# Fitting an antibody Fv to an acyl carrier protein

The target is an acyl carrier protein from Paracoccaceae, a member of a family that carries growing acyl chains between enzymes.

Target sequence: MPEVEHTLRNLTAKILSVESDRISREASFAEGLGIDSLDSVELQMAYEEAFEIEITDSDAGRLVTFGQAVDHVRSLLAAQGPSSPEGEERTAA

The binder is an antibody Fv with heavy and light chains.

Starting design: VH: DVQLQESGPGLVKPSQSLSLTCSVTGYSITSRALWSWIRQFPGNKLEWMGYIDGSGDTYFNPSLKSRFSITRDTSKNQFFLKLNSVTTEDTATYYCTRGGVYTTGIRFWGQGTSVTVSS VL: DIQLTQTTSSLSASLGDRVTISCRASQDVSNELNWYQQKPDGTVKLLIYYASVLQSGVPSRFTASGSGRDYSLAISNLEQEDIATYFCQQDYSKPYTFGGGTKLEIK

A model of the two together, with the target as the first chain:
């Protein structure tokens, strides 16, 4: 089973060009990691791409900390069921 | 589920052009992704050749310069490789792939199609 | 162009073993280093991306680490299905490039 938190931390580190050890569960995106609105869009798209999920703009606006993003992604994956398809993808067109 | 399948001639004569098709199902090629060609030479060396993205913009490996292009037909959900003036050094297995724009790594690969350049 | 060197071209091991495959880049690639498995029939599968992130559906006995120029892939509890050639690949700088591959055989 892929580790959601580890995956999201590495993606966040890459997109924001920060060390992964700065990305604790309590790290706030805006204040702690200093993201702007463009960063927020890129992170949302990266998270969606990595896990083949859709994060609504309404839900994205409520994700203040990295830990909240991790928990939300876990929640979305649990709602999809126990599928872990190697070549399958559930992406918005 | 996303599937990519290469098709085209398995044998091409030197100095001619190689044309290959990648047929994509389960995902639109106009969606946000990098649609790429990768080839594997005898002896297993892999070469990334370039991509066309969902907007139709391209990037080609400088080693291939003006010989190589990627085009697409969005109505058929296909993208294409064209390689001009081939030599025996272009003998390889050709893969079409889908990669992410924001994530790294190439998650979707076609099965590959073998192309021999020979007289 | 960034060169990736996998100095071990062939590796033989027993079922249940742990093996490590190395990849060295000609310059710092800032963890933009991926690992692929190519089965004998030619099919290719992403195992690891961004140096250490396990791709969905890949068994946890695959792990990877590294930074800068030096990266490695480890496979624990080797199984028969692990017979394959393993490639590293960088997407730090275009054109993207691959290592020469390491063929794993189970004796």
């Amino acid at each position: 089973m892929p580790e959601v938190e580890h995956t999201l931390r590495n993606l966040t580190a890459k997109i924001l060009s920060v060390e992964s050890d700065r990305i604790s569960r309590e790290a706030s995106f805006a204040e702690g990691l200093g993201i702007d609105s463009l960063d927020s869009v890129e992170l949302q798209m990266a998270y969606e791409e990595a896990f083949e999920i859709e994060i609504t703009d309404s839900d994205a606006g409520r994700l203040v900390t990295f830990g909240q993003a991790v928990d939300h992604v876990r929640s979305l994956l649990a709602a999809q069921g126990p599928s872990s398809p190697e070549g399958e993808e559930r992406t918005a067109a | 589920d996303v599937q990519l399948q290469e098709s085209g001639p398995g044998l091409v004569k030197p100095s001619q052009s190689l044309s290959l098709t990648c047929s994509v199902t389960g995902y639109s090629i106009t969606s946000r992704a990098l649609w790429s060609w990768i080839r594997q030479f005898p002896g297993n060396k892999l070469e990334w050749m370039g991509y066309i993205d969902g907007s139709g913009d391209t990037y080609f490996n400088p080693s291939l310069k003006s010989r190589f292009s990627i085009t697409r037909d969005t109505s058929k959900n296909q993208f294409f490789l064209k390689l001009n003036s081939v030599t025996t050094e272009d003998t390889a297995t050709y893969y079409c792939t889908r990669g992410g724009v924001y994530t790294t790594g190439i998650r979707f690969w076609g099965q590959g199609t073998s192309v021999t350049v020979s007289s | 162009d960034i060169q990736l060197t996998q100095t071990t071209s062939s590796l033989s091991a027993s079922l249940g073993d742990r093996v490590t495959i190395s990849c060295r880049a000609s310059q710092d690639v800032s963890n933009e280093l991926n690992w692929y498995q190519q089965k004998p029939d030619g099919t290719v599968k992403l195992l690891i991306y961004y140096a250490s992130v396990l791709q969905s559906g890949v068994p946890s006995r695959f792990t990877a680490s590294g930074s800068g120029r030096d990266y490695s892939l480890a496979i624990s509890n080797l199984e028969q299905e692990d017979i394959a050639t393993y490639f590293c690949q960088q997407d730090y700088s275009k054109p993207y490039t691959f290592g020469g591959g390491t063929k794993l055989e189970i004796k």

The site is mostly helical. One stretch of the target presents T7, N10, L11 and K14, mainly to the light chain. Another presents M45, A46 and A50, among the acidic E42, E48, E49 and E52, to the heavy chain. Numbering is sequential along each chain and follows no antibody scheme.

All structures and binding effects here come from computation, not measurement. Each mutant is built on the running best and compared with it.

## 1. Light V53T

Light V53, in CDR-L2, rests against target T7. With threonine there, the mutant is predicted to bind more tightly. Light T53 keeps that contact and adds a hydrogen bond to target N10. Threonine is about the size of valine, so the gain probably comes from its hydroxyl finding a polar partner. This mutant becomes the running best.

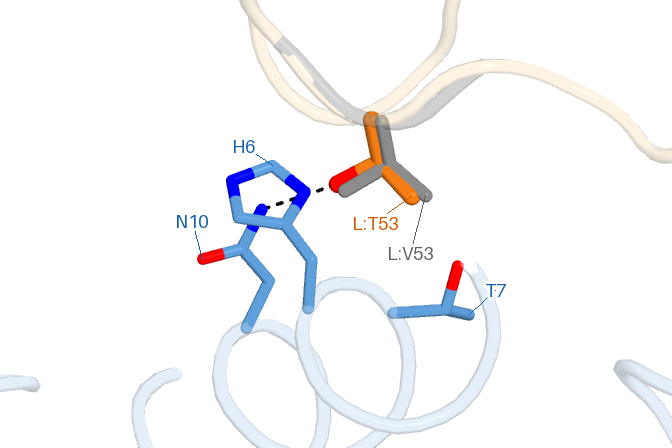
Light V53T beside target H6, T7 and N10, with the old side chain gray, the new one orange and target residues blue. The close-ups each come from a single predicted structure, whose polar contacts are dashed; the discussion ignores those that don't recur across predictions.

## 2. Light E32Q + light S52F

Light E32, in CDR-L1, lies against target K14, while light S52, in CDR-L2, grazes target H6 and N10. Predicted affinity is far lower, and no reliable pose emerges. Losing a negative charge beside lysine or crowding the helix with phenylalanine could be responsible. Neither change is kept.

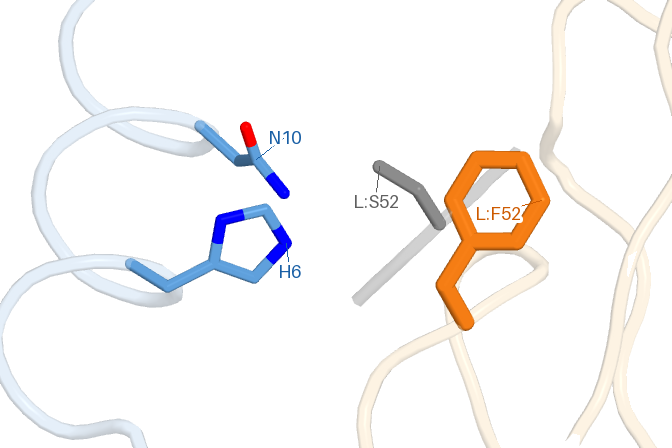
Light S52F with target H6 and N10.

## 3. Heavy T103S + heavy R107Y + light Y50W

In CDR-H3, heavy T103 touches target L11 and A50 and hydrogen-bonds to target E49 through both backbone and side chain. Heavy R107 brushes target A50, and light Y50, in CDR-L2, lies against target N10 and K14.

Predicted affinity is about the same, but the pose is different. Heavy Y107 meets target L38, while heavy S103 and light W50 have no lasting target contact. The mutant therefore says little about the original interface, and the running best stays.

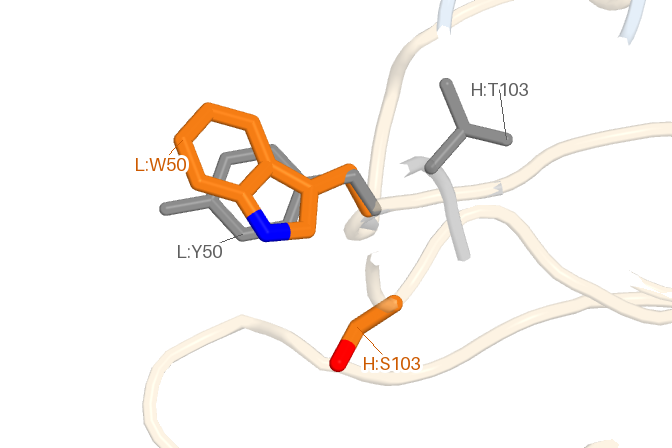
Heavy T103S + light Y50W, with the old binder laid onto the new pose and no target residue near enough to draw.

## 4. Heavy R98H + heavy T103Y

Heavy R98, at the base of CDR-H3, just reaches target E52. Heavy T103 sits against target L11 and A50 and hydrogen-bonds to target E49. This mutant is expected to be a much weaker binder, and it cannot be placed with confidence. Tyrosine may be too large for the space between the helices, though losing arginine could also matter. Both changes are dropped.

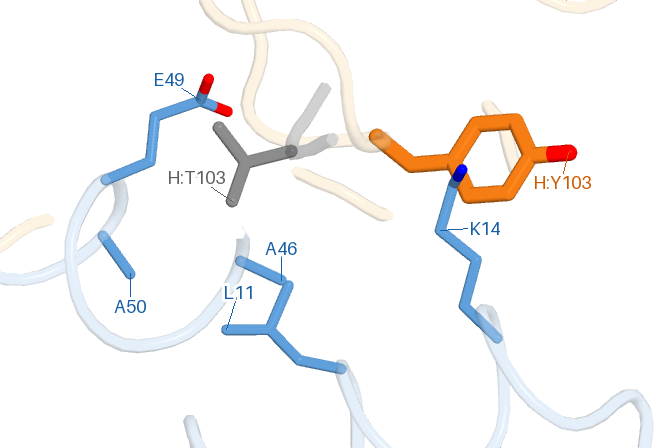
Heavy T103Y, laid onto the earlier design's pose, with target L11, K14, A46, E49 and A50.

## 5. Heavy T103V + light E32D

Heavy T103 offers its hydroxyl to target E49 while touching target L11 and A50, and light E32 leans on target K14. Together the changes are predicted to boost binding.

The pose shifts. Heavy V103 nestles against target A46 and E49 and keeps the backbone hydrogen bond. Light D32 forms a salt bridge with target K14, and heavy R32 gains salt bridges to target E48 and E49. Better charge pairing plausibly outweighs the lost hydroxyl, although this mutant cannot apportion the credit. Both changes carry forward.

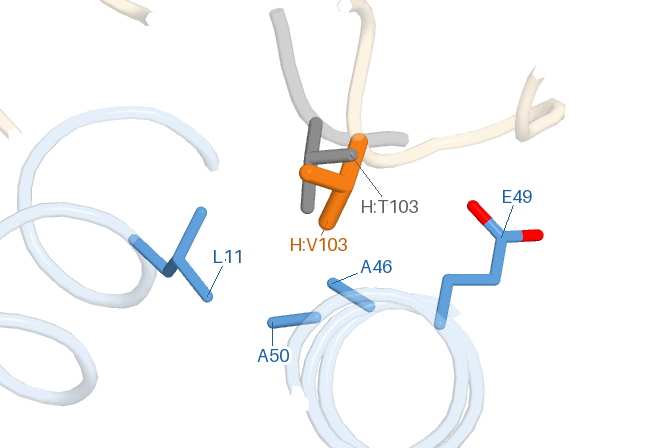
Heavy T103V with target L11, A46, E49 and A50.

## 6. Heavy V103W + heavy R107N + heavy F108Y

Within CDR-H3, heavy V103 contacts target A46 and E49, heavy R107 skims target E49, A50 and E52, and heavy F108 rests on target E52. The mutant is predicted to bind far more weakly and has no trustworthy pose. Bulk at heavy position 103 is again a suspect, as is removing a positive charge near glutamates. The running best is unchanged.

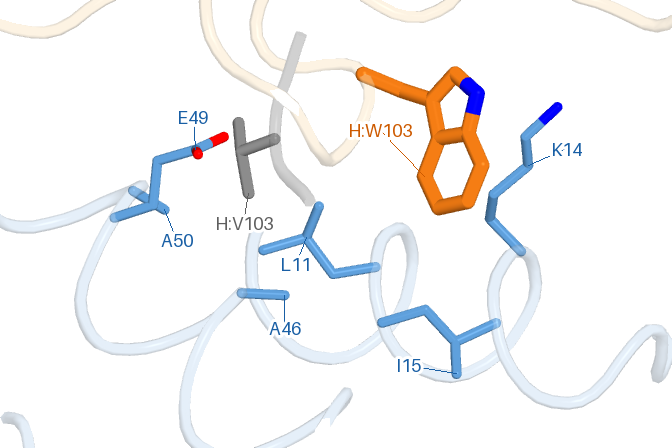
Heavy V103W with target L11, K14, I15, A46, E49 and A50.

## 7. Heavy V103F + heavy R107M + light S52I

Heavy V103 sits on target A46 and E49. Heavy R107 has only glancing contact with target E49, A50 and E52, as light S52 does with target N10. Predicted affinity is much lower, with no dependable pose, and the changes are discarded. Each aromatic tried at heavy position 103 accompanies a lost pose. That suggests a size limit, but each of those mutants also removes a CDR-H3 arginine.

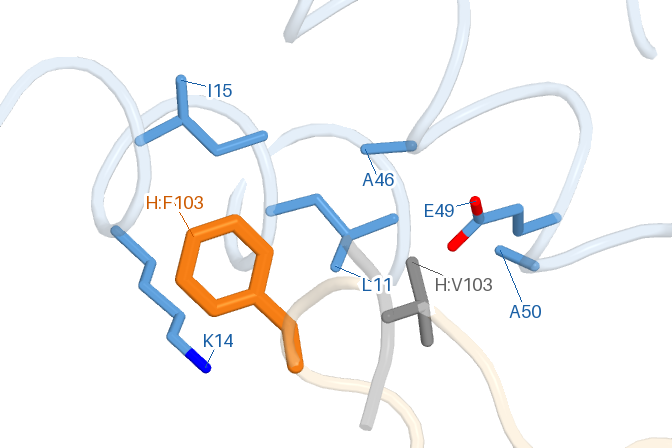
Heavy V103F, laid onto the earlier design's pose, with target L11, K14, I15, A46, E49 and A50.

## 8. Heavy G100F + heavy G105Y

Both glycines lie in CDR-H3, where heavy G100 grazes target E49 and heavy G105 has no regular target partner. The pair is predicted to diminish binding. Heavy F100 presses on target E49 and heavy Y105 brushes target A50, but the pose shifts and heavy F108 leaves target E52. The rings may disturb how the loop sits. Neither is kept.

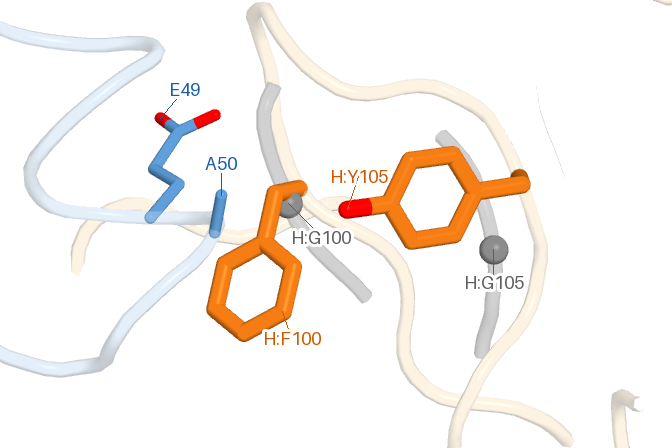
Heavy G100F + heavy G105Y with target E49 and A50.

## 9. Heavy R32K + light D32N + light S56G

Heavy R32, in CDR-H1, lies along target M45 and forms salt bridges with target E48 and E49. Light D32 pairs with target K14, and light S56, in CDR-L2, skims target P2 and F51. The mutant is expected to be a weaker binder.

In a shifted pose, heavy K32, light N32 and light G56 only graze target M45, K14 and P85, respectively. The lost salt bridges are the likely cost: lysine keeps arginine's charge but lacks its reach and broad hydrogen-bonding tip, and asparagine is neutral. The running best stands.

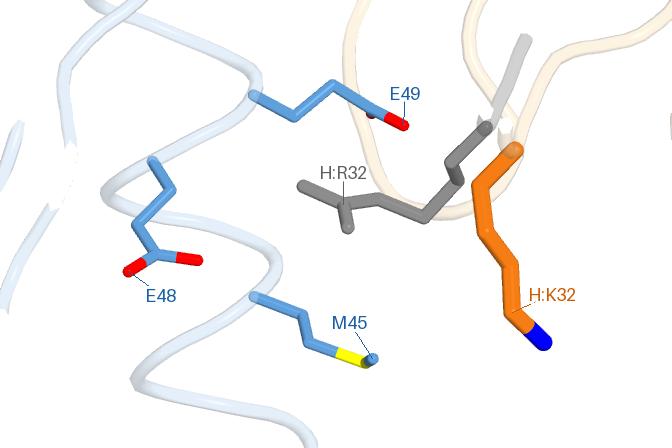
Heavy R32K with target M45, E48 and E49.

## 10. Heavy Y102V + light D32E + light S56A

Heavy Y102, in CDR-H3, spreads over target E42, M45, A46 and E49. Light D32 bridges to target K14, and light S56 lightly touches target P2 and F51. Predicted affinity is higher.

The pose shifts, with heavy V102 covering target M45 and A46 and retaining the backbone hydrogen bond to target E49. Light E32 keeps the salt bridge, and light A56 makes no stable contact. A compact nonpolar side chain may suit this patch, though the changes are not separated here. All three enter the running best.

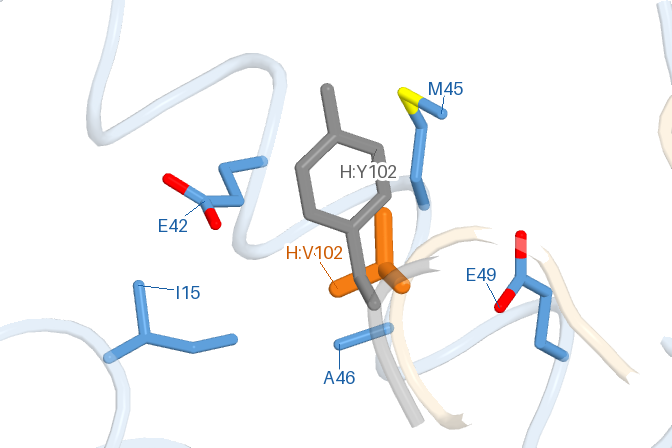
Heavy Y102V with target I15, E42, M45, A46 and E49.

## 11. Heavy G100F

Heavy G100 only just meets target E49. Alone, this change is predicted to diminish binding sharply. The ring lies against target E49 and E52, and the pose shifts. A nonpolar ring may keep water from these carboxylates without offering hydrogen bonds, or the loop may need glycine's backbone freedom. Glycine stays.

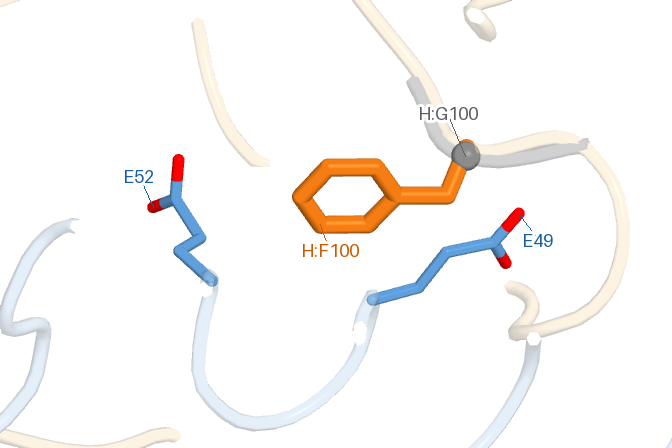
Heavy G100F with target E49 and E52.

## 12. Light E32D

Light E32 forms a salt bridge with target K14. With aspartate, the mutant is expected to be a stronger binder. The salt bridge persists, so the contacts do not explain the gain, though a shorter side chain may lose less freedom on pairing. The result suggests that mutant 10 gains despite its light D32E. Light D32 is carried forward.

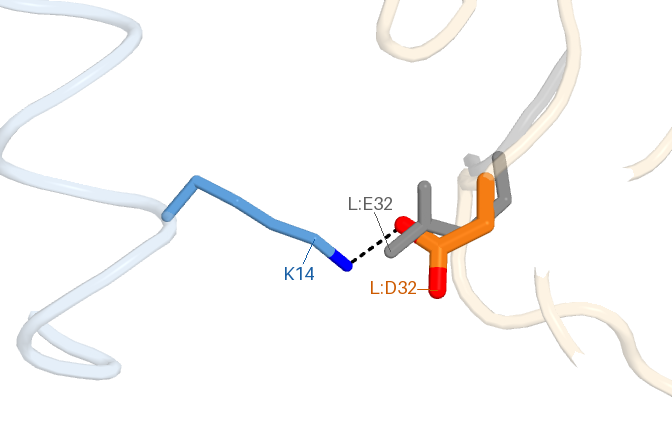
Light E32D with target K14.

## 13. Heavy R32V

Heavy R32 rests on target M45 and pairs with target E48 and E49. The mutant is predicted to bind more weakly. Valine scarcely reaches target M45 and E49 and cannot form salt bridges. Taken with the lysine in mutant 9, this suggests that both reach and charge matter. Arginine is retained.

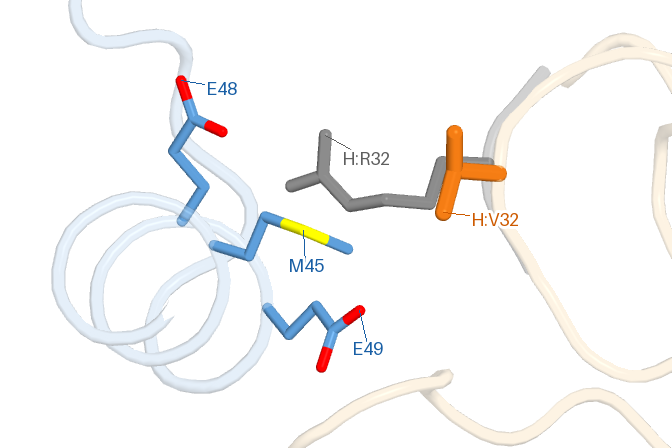
Heavy R32V with target M45, E48 and E49.

## 14. Heavy V102Y

Heavy V102 contacts target M45 and A46, and its backbone hydrogen-bonds to target E49. With tyrosine restored, predicted affinity is far lower.

Yet the ring adds contact with target E42 and E49, and heavy V103 gains contact with target L11 and E49. The contacts alone do not explain the loss, though covering acidic groups with a ring may be costly. This reversal supports heavy Y102V as a source of the gain in mutant 10, and valine stays.

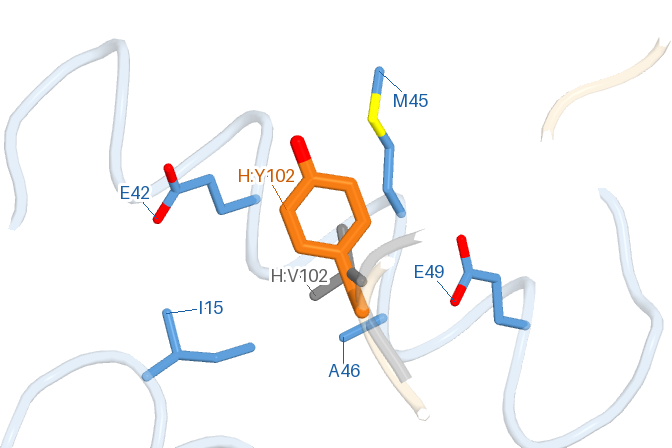
Heavy V102Y with target I15, E42, M45, A46 and E49.

## 15. Heavy G100F + heavy V102Y + light T53V

Heavy G100 brushes target E49, and heavy V102 sits on target M45 and A46. Light T53 touches target T7 and hydrogen-bonds to target N10. This combination is expected to be a much weaker binder. Both rings lie against target E49, and light V53 touches target N10 without the hydrogen bond. Each change is disfavored in an earlier single comparison, so all may contribute. None is kept.

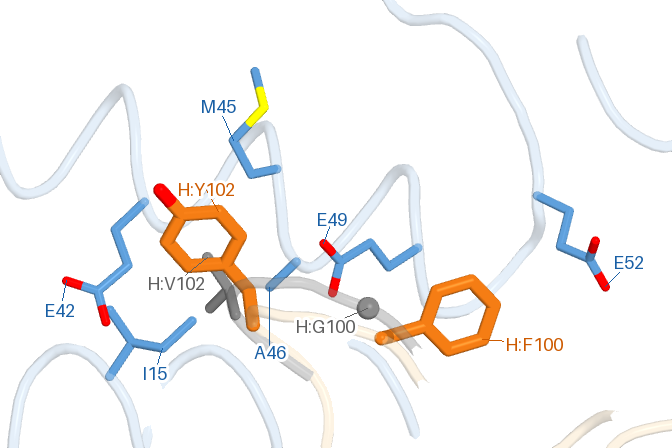
Heavy V102Y + heavy G100F with target I15, E42, M45, A46, E49 and E52.

## 16. Heavy R32I + heavy G100N + light T53I

Heavy R32 bridges to target E48 and E49, heavy G100 skims target E49, and light T53 hydrogen-bonds to target N10. The mutant is predicted to bind much more weakly, and its pose is uncertain. Isoleucine can supply neither the salt bridges nor the hydrogen bond, which may account for the loss. The effect of asparagine cannot be separated. The running best remains.

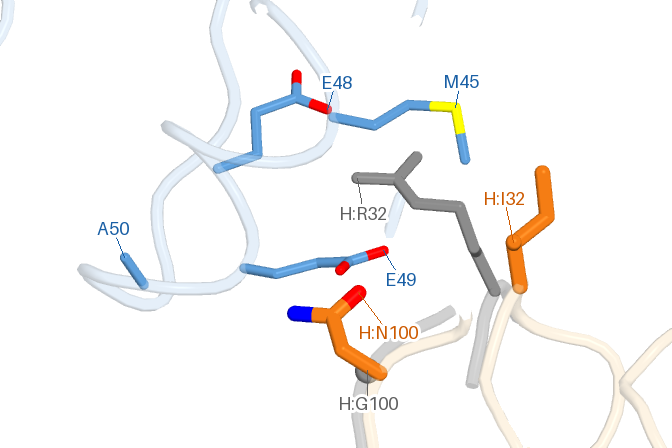
Heavy R32I + heavy G100N, laid onto the earlier design's pose, with target M45, E48, E49 and A50.

## 17. Heavy G100F

Heavy G100 still grazes target E49, but the running best now carries light D32, unlike in mutant 11. Predicted affinity is again far lower. Phenylalanine meets target E49 and E52 as before, this time without a shift in pose. The penalty therefore seems local to the loop and its acidic neighbors. The change is dropped.

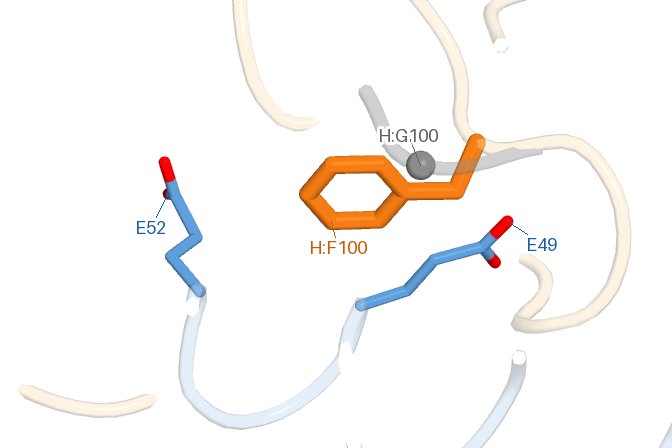
Heavy G100F beside target E49 and E52.

## 18. Heavy R98S + light Y49L + light L54D

Heavy R98 now forms a salt bridge with target E52. Light Y49, in the framework, brushes target T7, L11 and A50, and light L54, in CDR-L2, just reaches target T7. These changes are predicted to diminish binding greatly.

None of the new residues holds a target contact. The pose shifts, and heavy F108 leaves target E52, although heavy R107 gains a hydrogen bond to the backbone of target A50. The lost salt bridge is a plausible cause, but the light changes may share the blame. All are discarded.

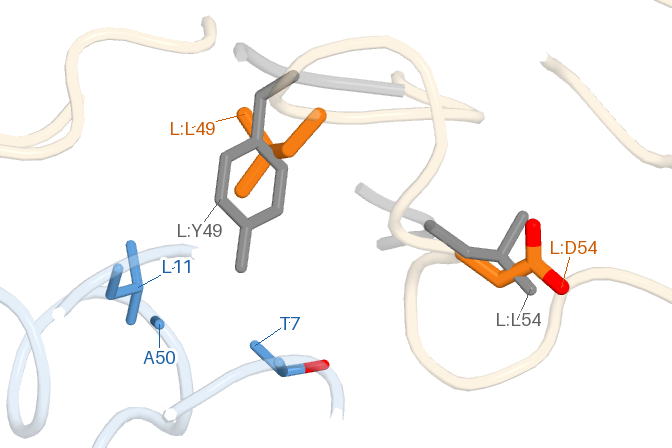
Light Y49L + light L54D with target T7, L11 and A50.

## The final design

The overall best is mutant 12, which differs from the start by heavy Y102V + heavy T103V + light E32D + light V53T + light S56A. It is predicted to bind far more tightly than the starting design, and its interface is modelled with confidence.

Final sequence: VH: DVQLQESGPGLVKPSQSLSLTCSVTGYSITSRALWSWIRQFPGNKLEWMGYIDGSGDTYFNPSLKSRFSITRDTSKNQFFLKLNSVTTEDTATYYCTRGGVVVTGIRFWGQGTSVTVSS VL: DIQLTQTTSSLSASLGDRVTISCRASQDVSNDLNWYQQKPDGTVKLLIYYASTLQAGVPSRFTASGSGRDYSLAISNLEQEDIATYFCQQDYSKPYTFGGGTKLEIK

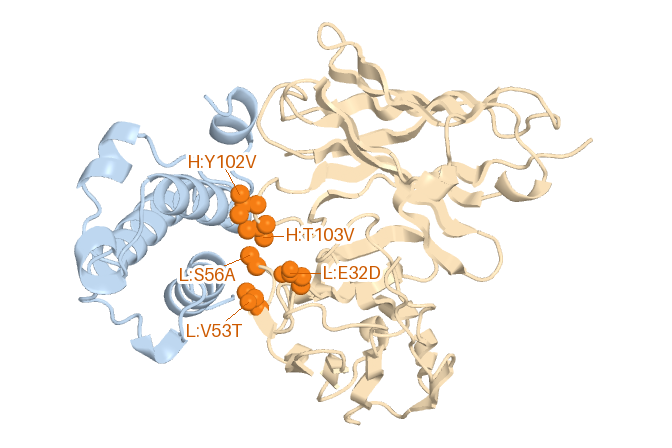
The whole final complex, with the target pale blue, the binder pale orange and side chains that differ from the start as orange spheres.

## What this target wants from a binder

The predictions favor a CDR-H3 whose backbone, at heavy positions 101 to 103, hydrogen-bonds to target E49, while compact valines cover target M45 and A46. Valine at heavy 102 is supported by a single change, whereas valine at heavy 103 is tested only in combination.

Around that center, they favor matched charges: heavy R32 for target E48 and E49, and heavy R98 and R107 for target E52, with heavy F108 alongside. On the light chain, they prefer aspartate to glutamate at position 32, facing target K14, and threonine to valine at position 53, facing target T7 and N10. Light Y50 covers target L11 and K14, while light A56 has no demonstrated benefit of its own.

The predictions argue against phenylalanine in place of heavy G100, tyrosine at heavy 102 and, less certainly, aromatics at heavy 103. They also disfavor giving up the salt bridges. On this surface, a larger side chain can touch more of the target and still lower predicted affinity.